Target, the Pathogenicity locus protein from Verrucomicrobiota (possibly one domain of it): MKSLGTEAQSRSKKKIDYQALQSPLMRIPKMDLRVTRALIDLGIKEIYDLQGRSPEILFEEATQKNPEINEYCIRYFRLAVYVAENNPDLDPQKVHPDCWA

Starting design, an 84-residue minibinder: SEKEIQRRFNRMADKAQKKIVKEFAPKFEKFRAAVAAAFGGGNEEEADEIIYKYVYKQYDNKIFPRKKEAEAKIMAYLLAKAAQ

The predicted pose of the binder on its target:
Amino acid sequence: MKSLGTEAQSRSKKKIDYQALQSPLMRIPKMDLRVTRALIDLGIKEIYDLQGRSPEILFEEATQKNPEINEYCIRYFRLAVYVAENNPDLDPQKVHPDCWA
Amino acid sequence: SEKEIQRRFNRMADKAQKKIVKEFAPKFEKFRAAVAAAFGGGNEEEADEIIYKYVYKQYDNKIFPRKKEAEAKIMAYLLAKAAQ
């Protein structure tokens, strides 16, 4: 039997997530919208909030709160931390989620 | 200074991001309403996934390239001002 009501508390069903779409986090190239929502739910609302954070720990925390976050998503956490820690001296070859699989 | 350029870039880029998303919002809301009408109240998870995929595809194909163009123009403007 499915647990009812849990998803309604963690994200807005049937609504477009404008907070995530308008987030400074979405300035990261090819950033995933569901990963952006997960980061916001963890209290990370600005790119600079990612400095000094472990993408693996953030990913683990995100999977505990957001069922939409799967193993594929780790690349977006790694990309986001890379951008936060290396801006403005970003390597164009590394500013892509597929580099962080 | 590089710090001032980065702060001004961030503010202008955030404003551009919000403006572009607001331009697309009516199209997104029209699509969401159409999906909701088509599914009624019965298939919420399927409807949510369809809406998500549509919005993300619009973002990736249309919003993000416009953001990149705006960000490049903002940076070029700020660097030109700093050089003089």
């Amino acid at each position: 039997m499915k647990s009812l009501g849990t998803e309604a508390q963690s994200r807005s069903k049937k609504k477009i997530d404008y907070q995530a779409l308008q987030s400074p986090l979405m300035r990261i190239p090819k950033m995933d919208l569901r990963v952006t929502r997960a980061l916001i739910d963890l209290g990370i609302k600005e790119i600079y909030d990612l400095q000094g954070r472990s993408p693996e720990i953030l990913f683990e925390e995100a999977t505990q709160k957001n069922p939409e976050i799967n193993e594929y998503c780790i690349r977006y956490f790694r990309l986001a931390v890379y951008v936060a820690e290396n801006n403005p001296d970003l390597d164009p070859q590394k500013v892509h989620p597929d580099c962080w699989a | 200074s590089e710090k001032e350029i980065q702060r001004r870039f961030n503010r202008m880029a955030d404003k551009a991001q919000k403006k572009i998303v607001k331009e697309f919002a009516p199209k997104f809301e029209k699509f969401r309403a159409a999906v909701a009408a088509a599914f009624g109240g019965g298939n919420e998870e399927e409807a949510d996934e369809i809406i998500y995929k549509y919005v993300y595809k619009q973002y990736d194909n249309k919003i993000f390239p416009r953001k990149k163009e705006a960000e490049a123009k903002i940076m070029a403007y700020l660097l030109a001002k700093a050089a003089q």

The site ran from Lys13 to Arg34 of the target, through loops and short helical stretches. It offered nonpolar surface at Ile16, Tyr18, Leu21, Met26, Pro29 and Leu33, interspersed with positive charges such as Lys14, Arg27 and Arg34. The binder lay against it with two helices. All structures and binding outcomes here were predicted by computer, not measured.

Benchmarked against the parent sequence, initially the starting design, the E49W variant ranked lower for predicted binding. Glu49, on the binder's second helix, had formed a salt bridge with target Arg34, whereas tryptophan only grazed that arginine. Binder Tyr52 gained a hydrogen bond to Arg34, but this apparently did not make up for the lost charge pair. Glu49 was retained.

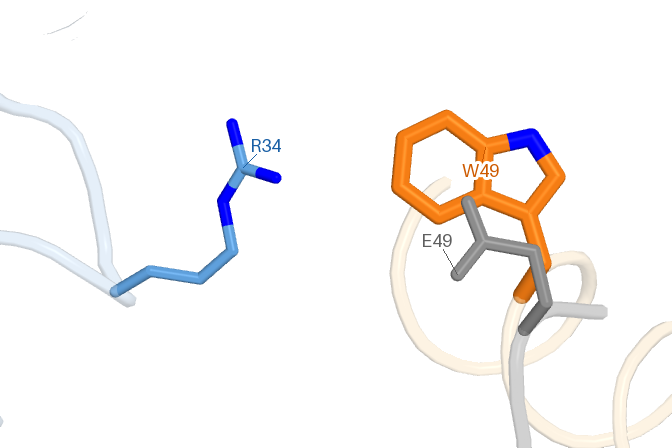
E49W beside target Arg34, with the old side chain in gray, the new one in orange and the target in blue. Each close-up shows one of several predicted models, with close polar atoms joined by dashes; some don't hold up in repeat predictions, and the text doesn't count them.

R32Q was expected to leave the strength of the complex about unchanged. Arg32, on the binder's first helix, had rested against target Ile16, and glutamine did the same. The contact probably relied on the methylene groups common to both side chains more than on charge. The mutation was not carried forward.

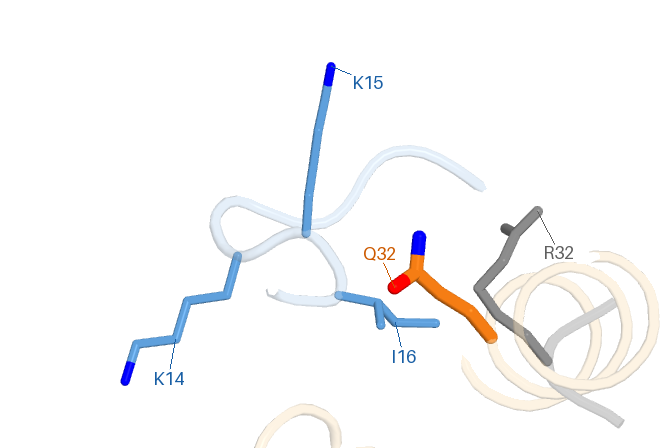
R32Q with target Lys14, Lys15 and Ile16.

Q6L was flagged for a large loss of predicted affinity. Gln6, near the start of the binder's first helix, had no stable contact with the target, yet the leucine variant could not be placed with confidence. The contacts did not explain this result, and Gln6 stayed.

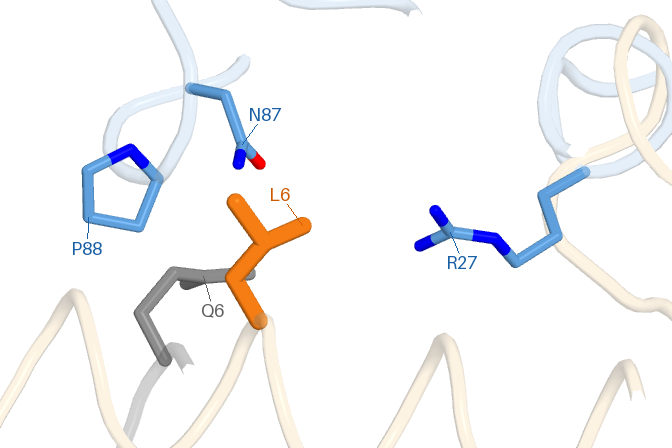
Q6L laid onto the parent's pose, with target Arg27, Asn87 and Pro88.

R32I made predicted binding weaker. Isoleucine still lay against target Ile16, but on the binder's second helix Asp48 lost its packing against target Lys14, and Ile51 lost touch with target Ile16. Since glutamine had been tolerated here, the missing charge was an unlikely cause. A nonpolar side chain branched close to the backbone may have fitted poorly beside this lysine-rich target loop. Arg32 was kept.

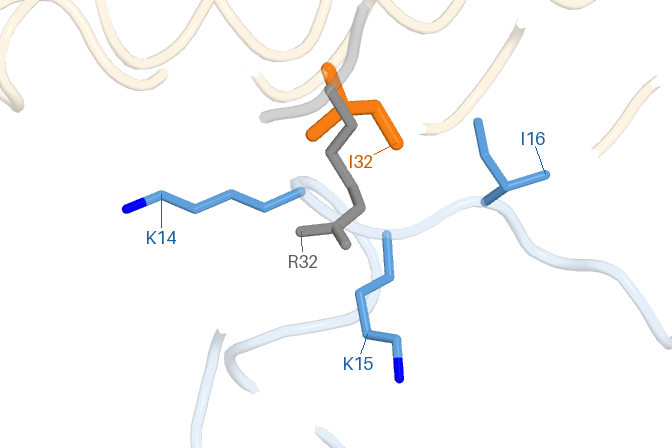
R32I with target Lys14, Lys15 and Ile16.

The complex formed by the target and the binder bearing F28Y was predicted to be far looser than with the parent sequence. Phe28, on the binder's first helix, had nestled against target Ile16 and Leu21; with tyrosine, no reliable binding arrangement emerged. The added hydroxyl may have faced nonpolar surroundings, where it would give up water without finding a hydrogen-bond partner. The mutation was dropped.

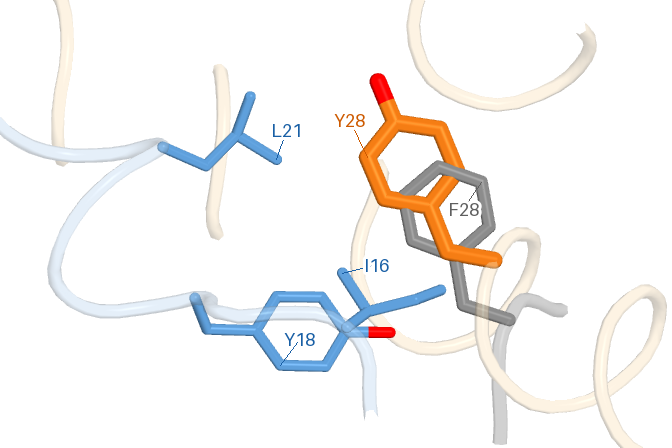
F28Y among target Ile16, Tyr18 and Leu21.

Compared with the parent sequence, the F28W variant ranked about equally for predicted binding. Tryptophan kept the contact with target Leu21 and exchanged target Ile16 for Tyr18. Elsewhere, binder Tyr56 came to rest on target Asp32, while binder Asn10 lost its hydrogen bond to target Arg27 and binder Ile51 left target Ile16. There was evidently room for a larger ring, which suggested that tyrosine's difficulty lay in its hydroxyl more than its size. Phe28 remained.

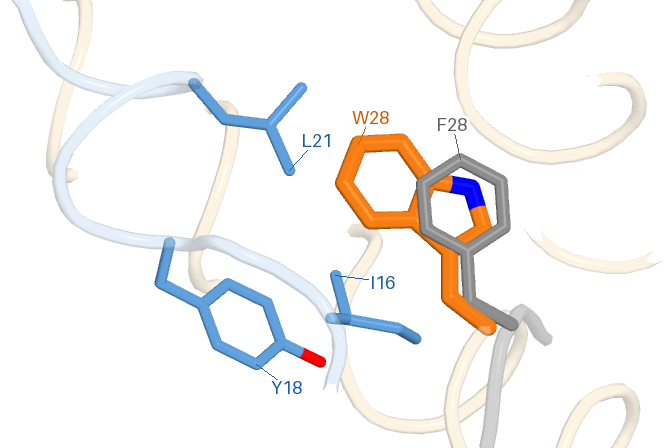
F28W among target Ile16, Tyr18 and Leu21.

F9E was expected to weaken the complex greatly. Phe9, on the binder's first helix, had only brushed target Arg27, and the glutamate variant gave no dependable pose. An acid near an arginine might have looked attractive, and so light a contact did not account for the loss. The ring may instead have supported the binder's own fold. Phe9 was retained.

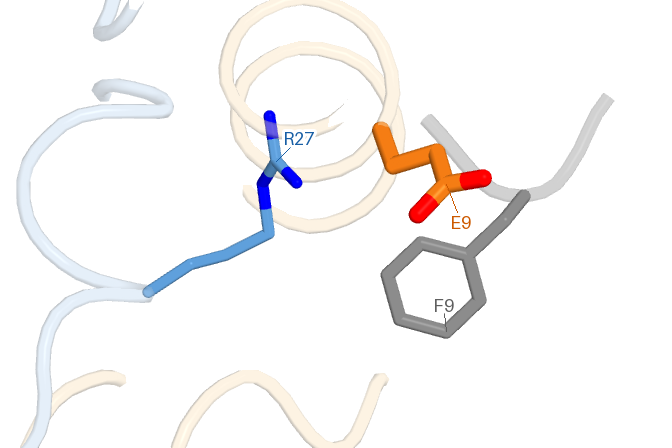
F9E laid onto the parent's pose, with target Arg27.

A36K was flagged for a gain in predicted affinity. Ala36, on the binder's first helix, had made no lasting contact, and the longer lysine just reached target Ser12. Binder Arg32 also gained a hydrogen bond to the backbone of target Lys14, and binder Glu44 settled against Ser12. Because the lysine's own contact was marginal, the benefit may have come indirectly, through better seating of this target segment. The variant became the parent sequence.

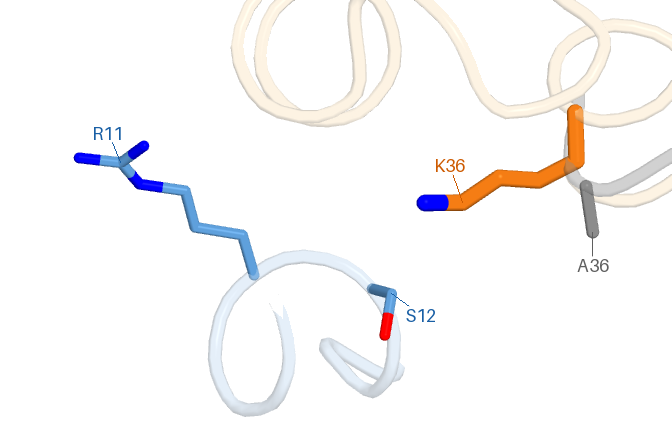
A36K with target Arg11 and Ser12.

R8A made predicted binding essentially no different. Neither arginine nor alanine at this position on the binder's first helix engaged the target consistently. Binder Glu44 lost its contact with target Ser12 at no evident cost, suggesting that this contact mattered little. The parent sequence kept Arg8.

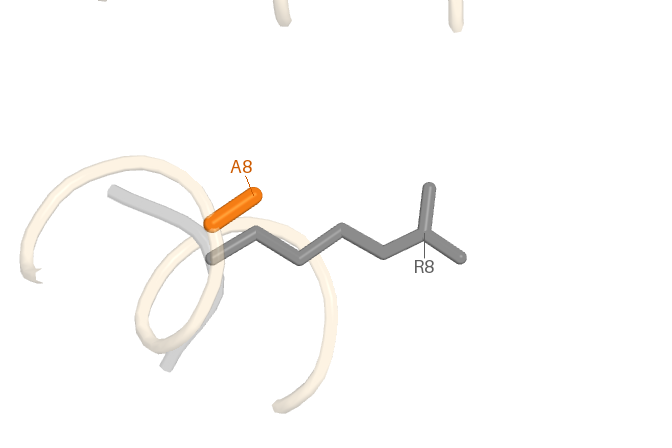
R8A, with no target residue near enough to be drawn.

The complex with the binder bearing K18E was modelled as about as tight as with the parent sequence. Lys18, on the binder's first helix, had leaned on target Gln22 and shared a backbone hydrogen bond with it. Glutamate kept only the packing, and binder Asn10 lost its hydrogen bond to target Arg27. Tolerance of a full charge reversal implied that this contact was not driven by charge. The mutation was not adopted.

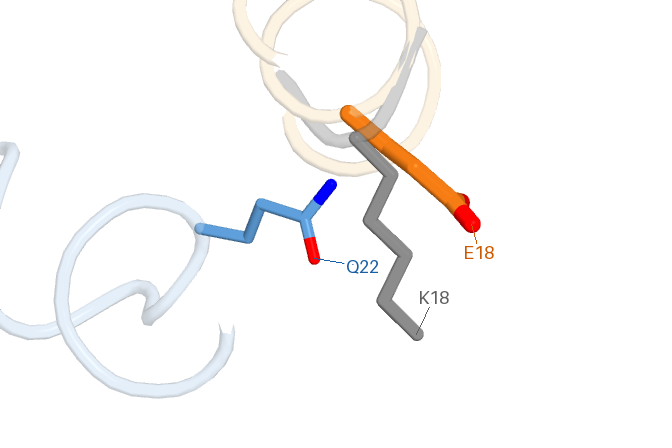
K18E beside target Gln22.

Set against the parent sequence, the K22Y variant ranked far lower for predicted binding. Lys22, on the binder's first helix, had scarcely reached target Gln22, whereas tyrosine packed against it and formed a hydrogen bond. Binder Phe28 also regained contact with target Ile16, which had lapsed in this parent. However, binder Lys18 lost its backbone hydrogen bond with Gln22, and binder Glu44 and Ile51 parted from target Ser12 and Ile16, respectively. Each of those losses had been tolerated in another variant, so none alone explained the drop, though the bulky ring may have shifted the overall fit. Lys22 stayed.

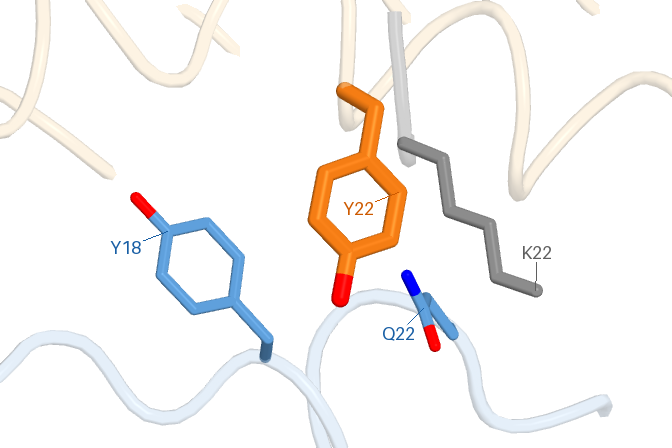
K22Y with target Tyr18 and Gln22.

Y56Q was expected to strengthen the complex. Tyr56, on the binder's second helix, had hydrogen-bonded to the backbone of target Met31. Glutamine preserved that bond, reached the backbone of target Leu33 as well, and packed against that leucine. Binder Tyr52 moved from target Leu33 to Asp32, and binder Phe28 regained target Ile16, while binder Asn10 lost its bond to target Arg27 and binder Ile51 its contact with Ile16. A flexible amide can donate and accept hydrogen bonds at separate atoms, which probably suited this exposed stretch of backbone. The variant, carrying A36K and Y56Q, became the parent sequence.

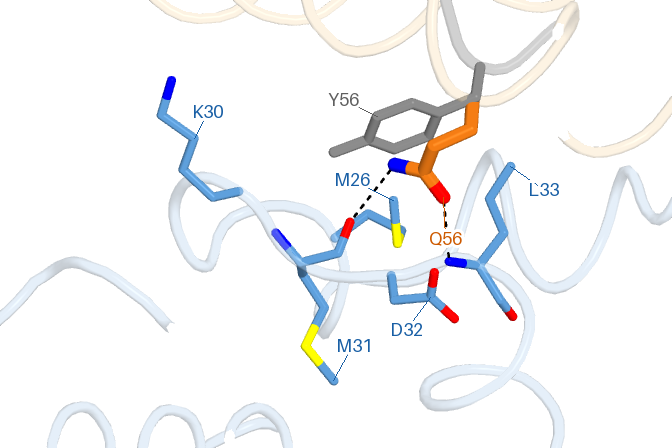
Y56Q with target Met26, Lys30, Met31, Asp32 and Leu33.

Y59K was flagged for a steep fall in predicted affinity. Tyr59, on the binder's second helix, had lain against target Leu21 and Met26 while hydrogen-bonding to the Met26 backbone. The lysine variant could not be positioned reliably. Replacing the ring likely removed a broad packing surface and brought a charge into a nonpolar patch. Tyr59 was kept.

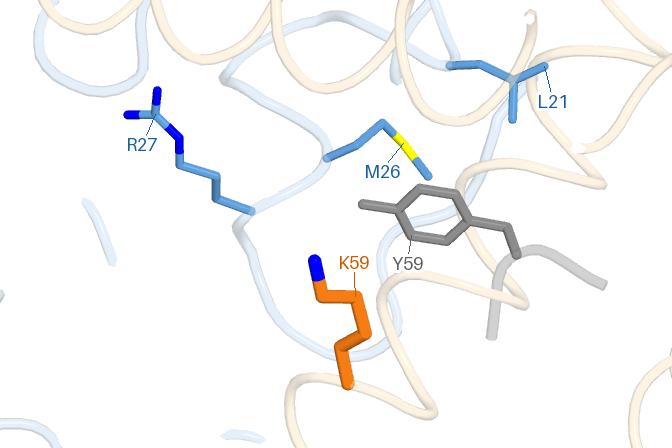
Y59K laid onto the parent's pose, with target Leu21, Met26 and Arg27.

K18N made no appreciable difference to predicted binding. Asparagine touched target Gln22 as lysine had, although binder Gln17 lost a hydrogen bond to the backbone of target Ser23. With positive, negative and neutral side chains all faring alike, binder position 18 appeared undemanding among the polar residues tried. The parent sequence was unchanged.

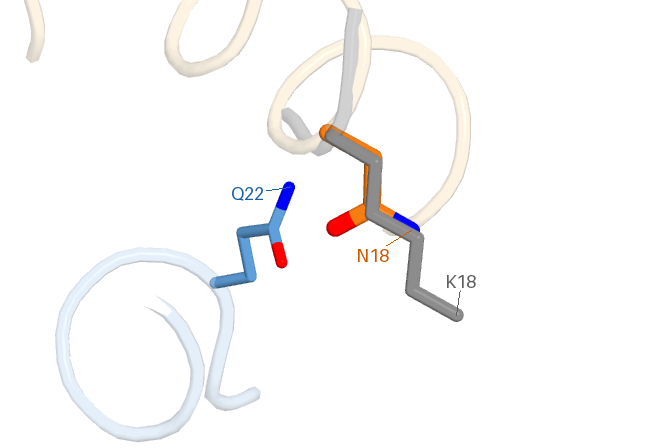
K18N beside target Gln22.

The complex formed with the binder bearing R32S was predicted to be much the same in strength as the parent's. Binder Arg32 had hydrogen-bonded to the backbone of target Lys14 and rested on target Ile16. Serine lost the bond and only skimmed Ile16, but binder Lys36 now bonded to the Lys14 backbone, perhaps compensating. Together with the glutamine and isoleucine variants, this suggested that the position accepted polar side chains of varied length more readily than a branched nonpolar one. Arg32 remained.

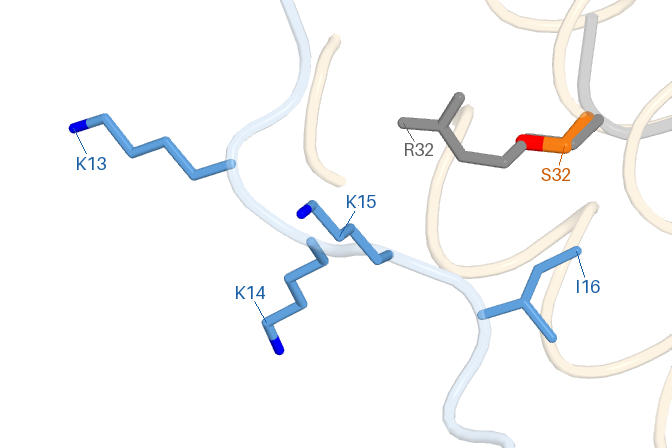
R32S with target Lys13, Lys14, Lys15 and Ile16.

Benchmarked against the parent sequence, the A16E variant ranked about level for predicted binding. Neither alanine nor glutamate at this position on the binder's first helix held a contact with the target, so the added charge apparently found no partner among the target's basic residues. Ala16 was retained.

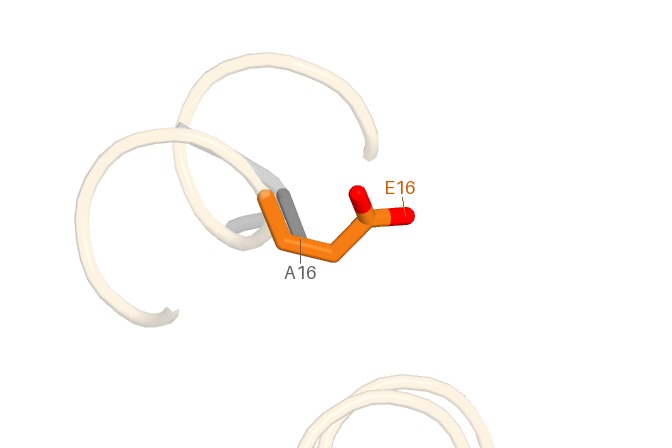
A16E, with no target residue near enough to be drawn.

E44N was expected to leave the complex about as strong as before. Glu44, on the binder's second helix, had touched target Lys14 and Ser12 in earlier designs, but it had no persistent contact in this parent, and neither did asparagine. Its charge seemed dispensable, and the mutation was not carried forward.

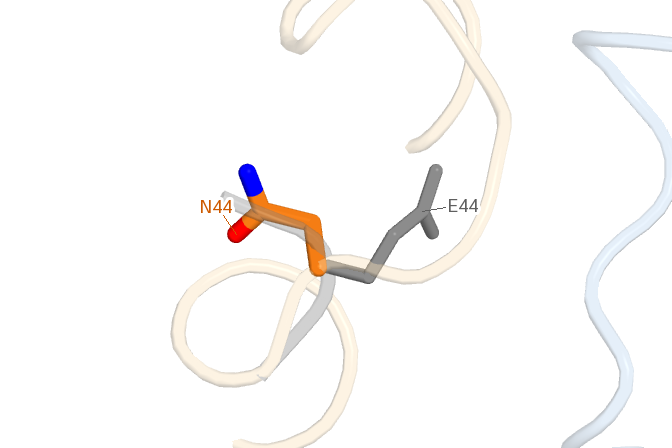
E44N, with the parent binder laid onto the variant's pose and no target residue near enough to be drawn.

The best design overall carried A36K and Y56Q. It ranked far above the starting design for predicted binding, and its interface was modelled with confidence.

Final sequence: SEKEIQRRFNRMADKAQKKIVKEFAPKFEKFRAAVKAAFGGGNEEEADEIIYKYVQKQYDNKIFPRKKEAEAKIMAYLLAKAAQ

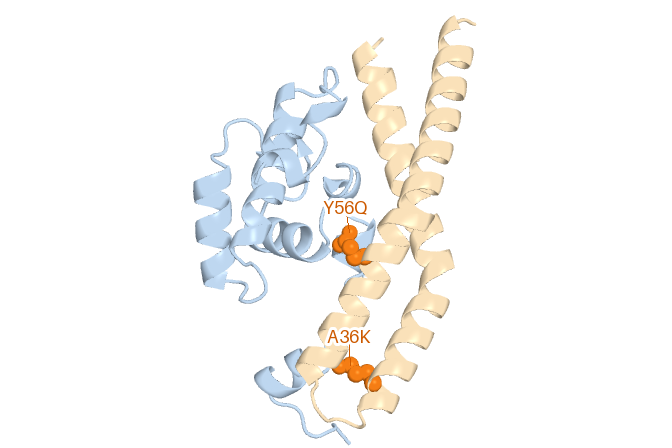
The whole final complex, with the target in pale blue, the binder in pale orange and the side chains introduced by A36K and Y56Q as orange spheres.

Taken together, the predictions favored a binder that covered target Ile16, Tyr18, Leu21 and Met26 with aromatic and aliphatic side chains. Binder position 28 suited phenylalanine or tryptophan, and Tyr59 combined ring packing with a backbone hydrogen bond. Binder Val21, Ala25 and Val55 completed this surface, with Gln17 and Glu29 adding hydrogen bonds and Asp14 pairing with target Arg27, although none of these was varied. Around that center, the predictions favored a glutamine at binder position 56 for the backbone of target Met31 and Leu33, a glutamate at 49 opposite target Arg34, and a lysine at 36 with a polar residue at 32 beside the target's lysine-rich loop. Binder positions 8, 16, 18 and 44 tolerated the mutations tried.

The predictions disfavored tyrosine at binder positions 22 and 28, isoleucine at 32, tryptophan at 49 and lysine at 59. They also favored keeping binder Gln6 and Phe9, where leucine and glutamate, respectively, were very costly even though the original residues made little or no contact with the target.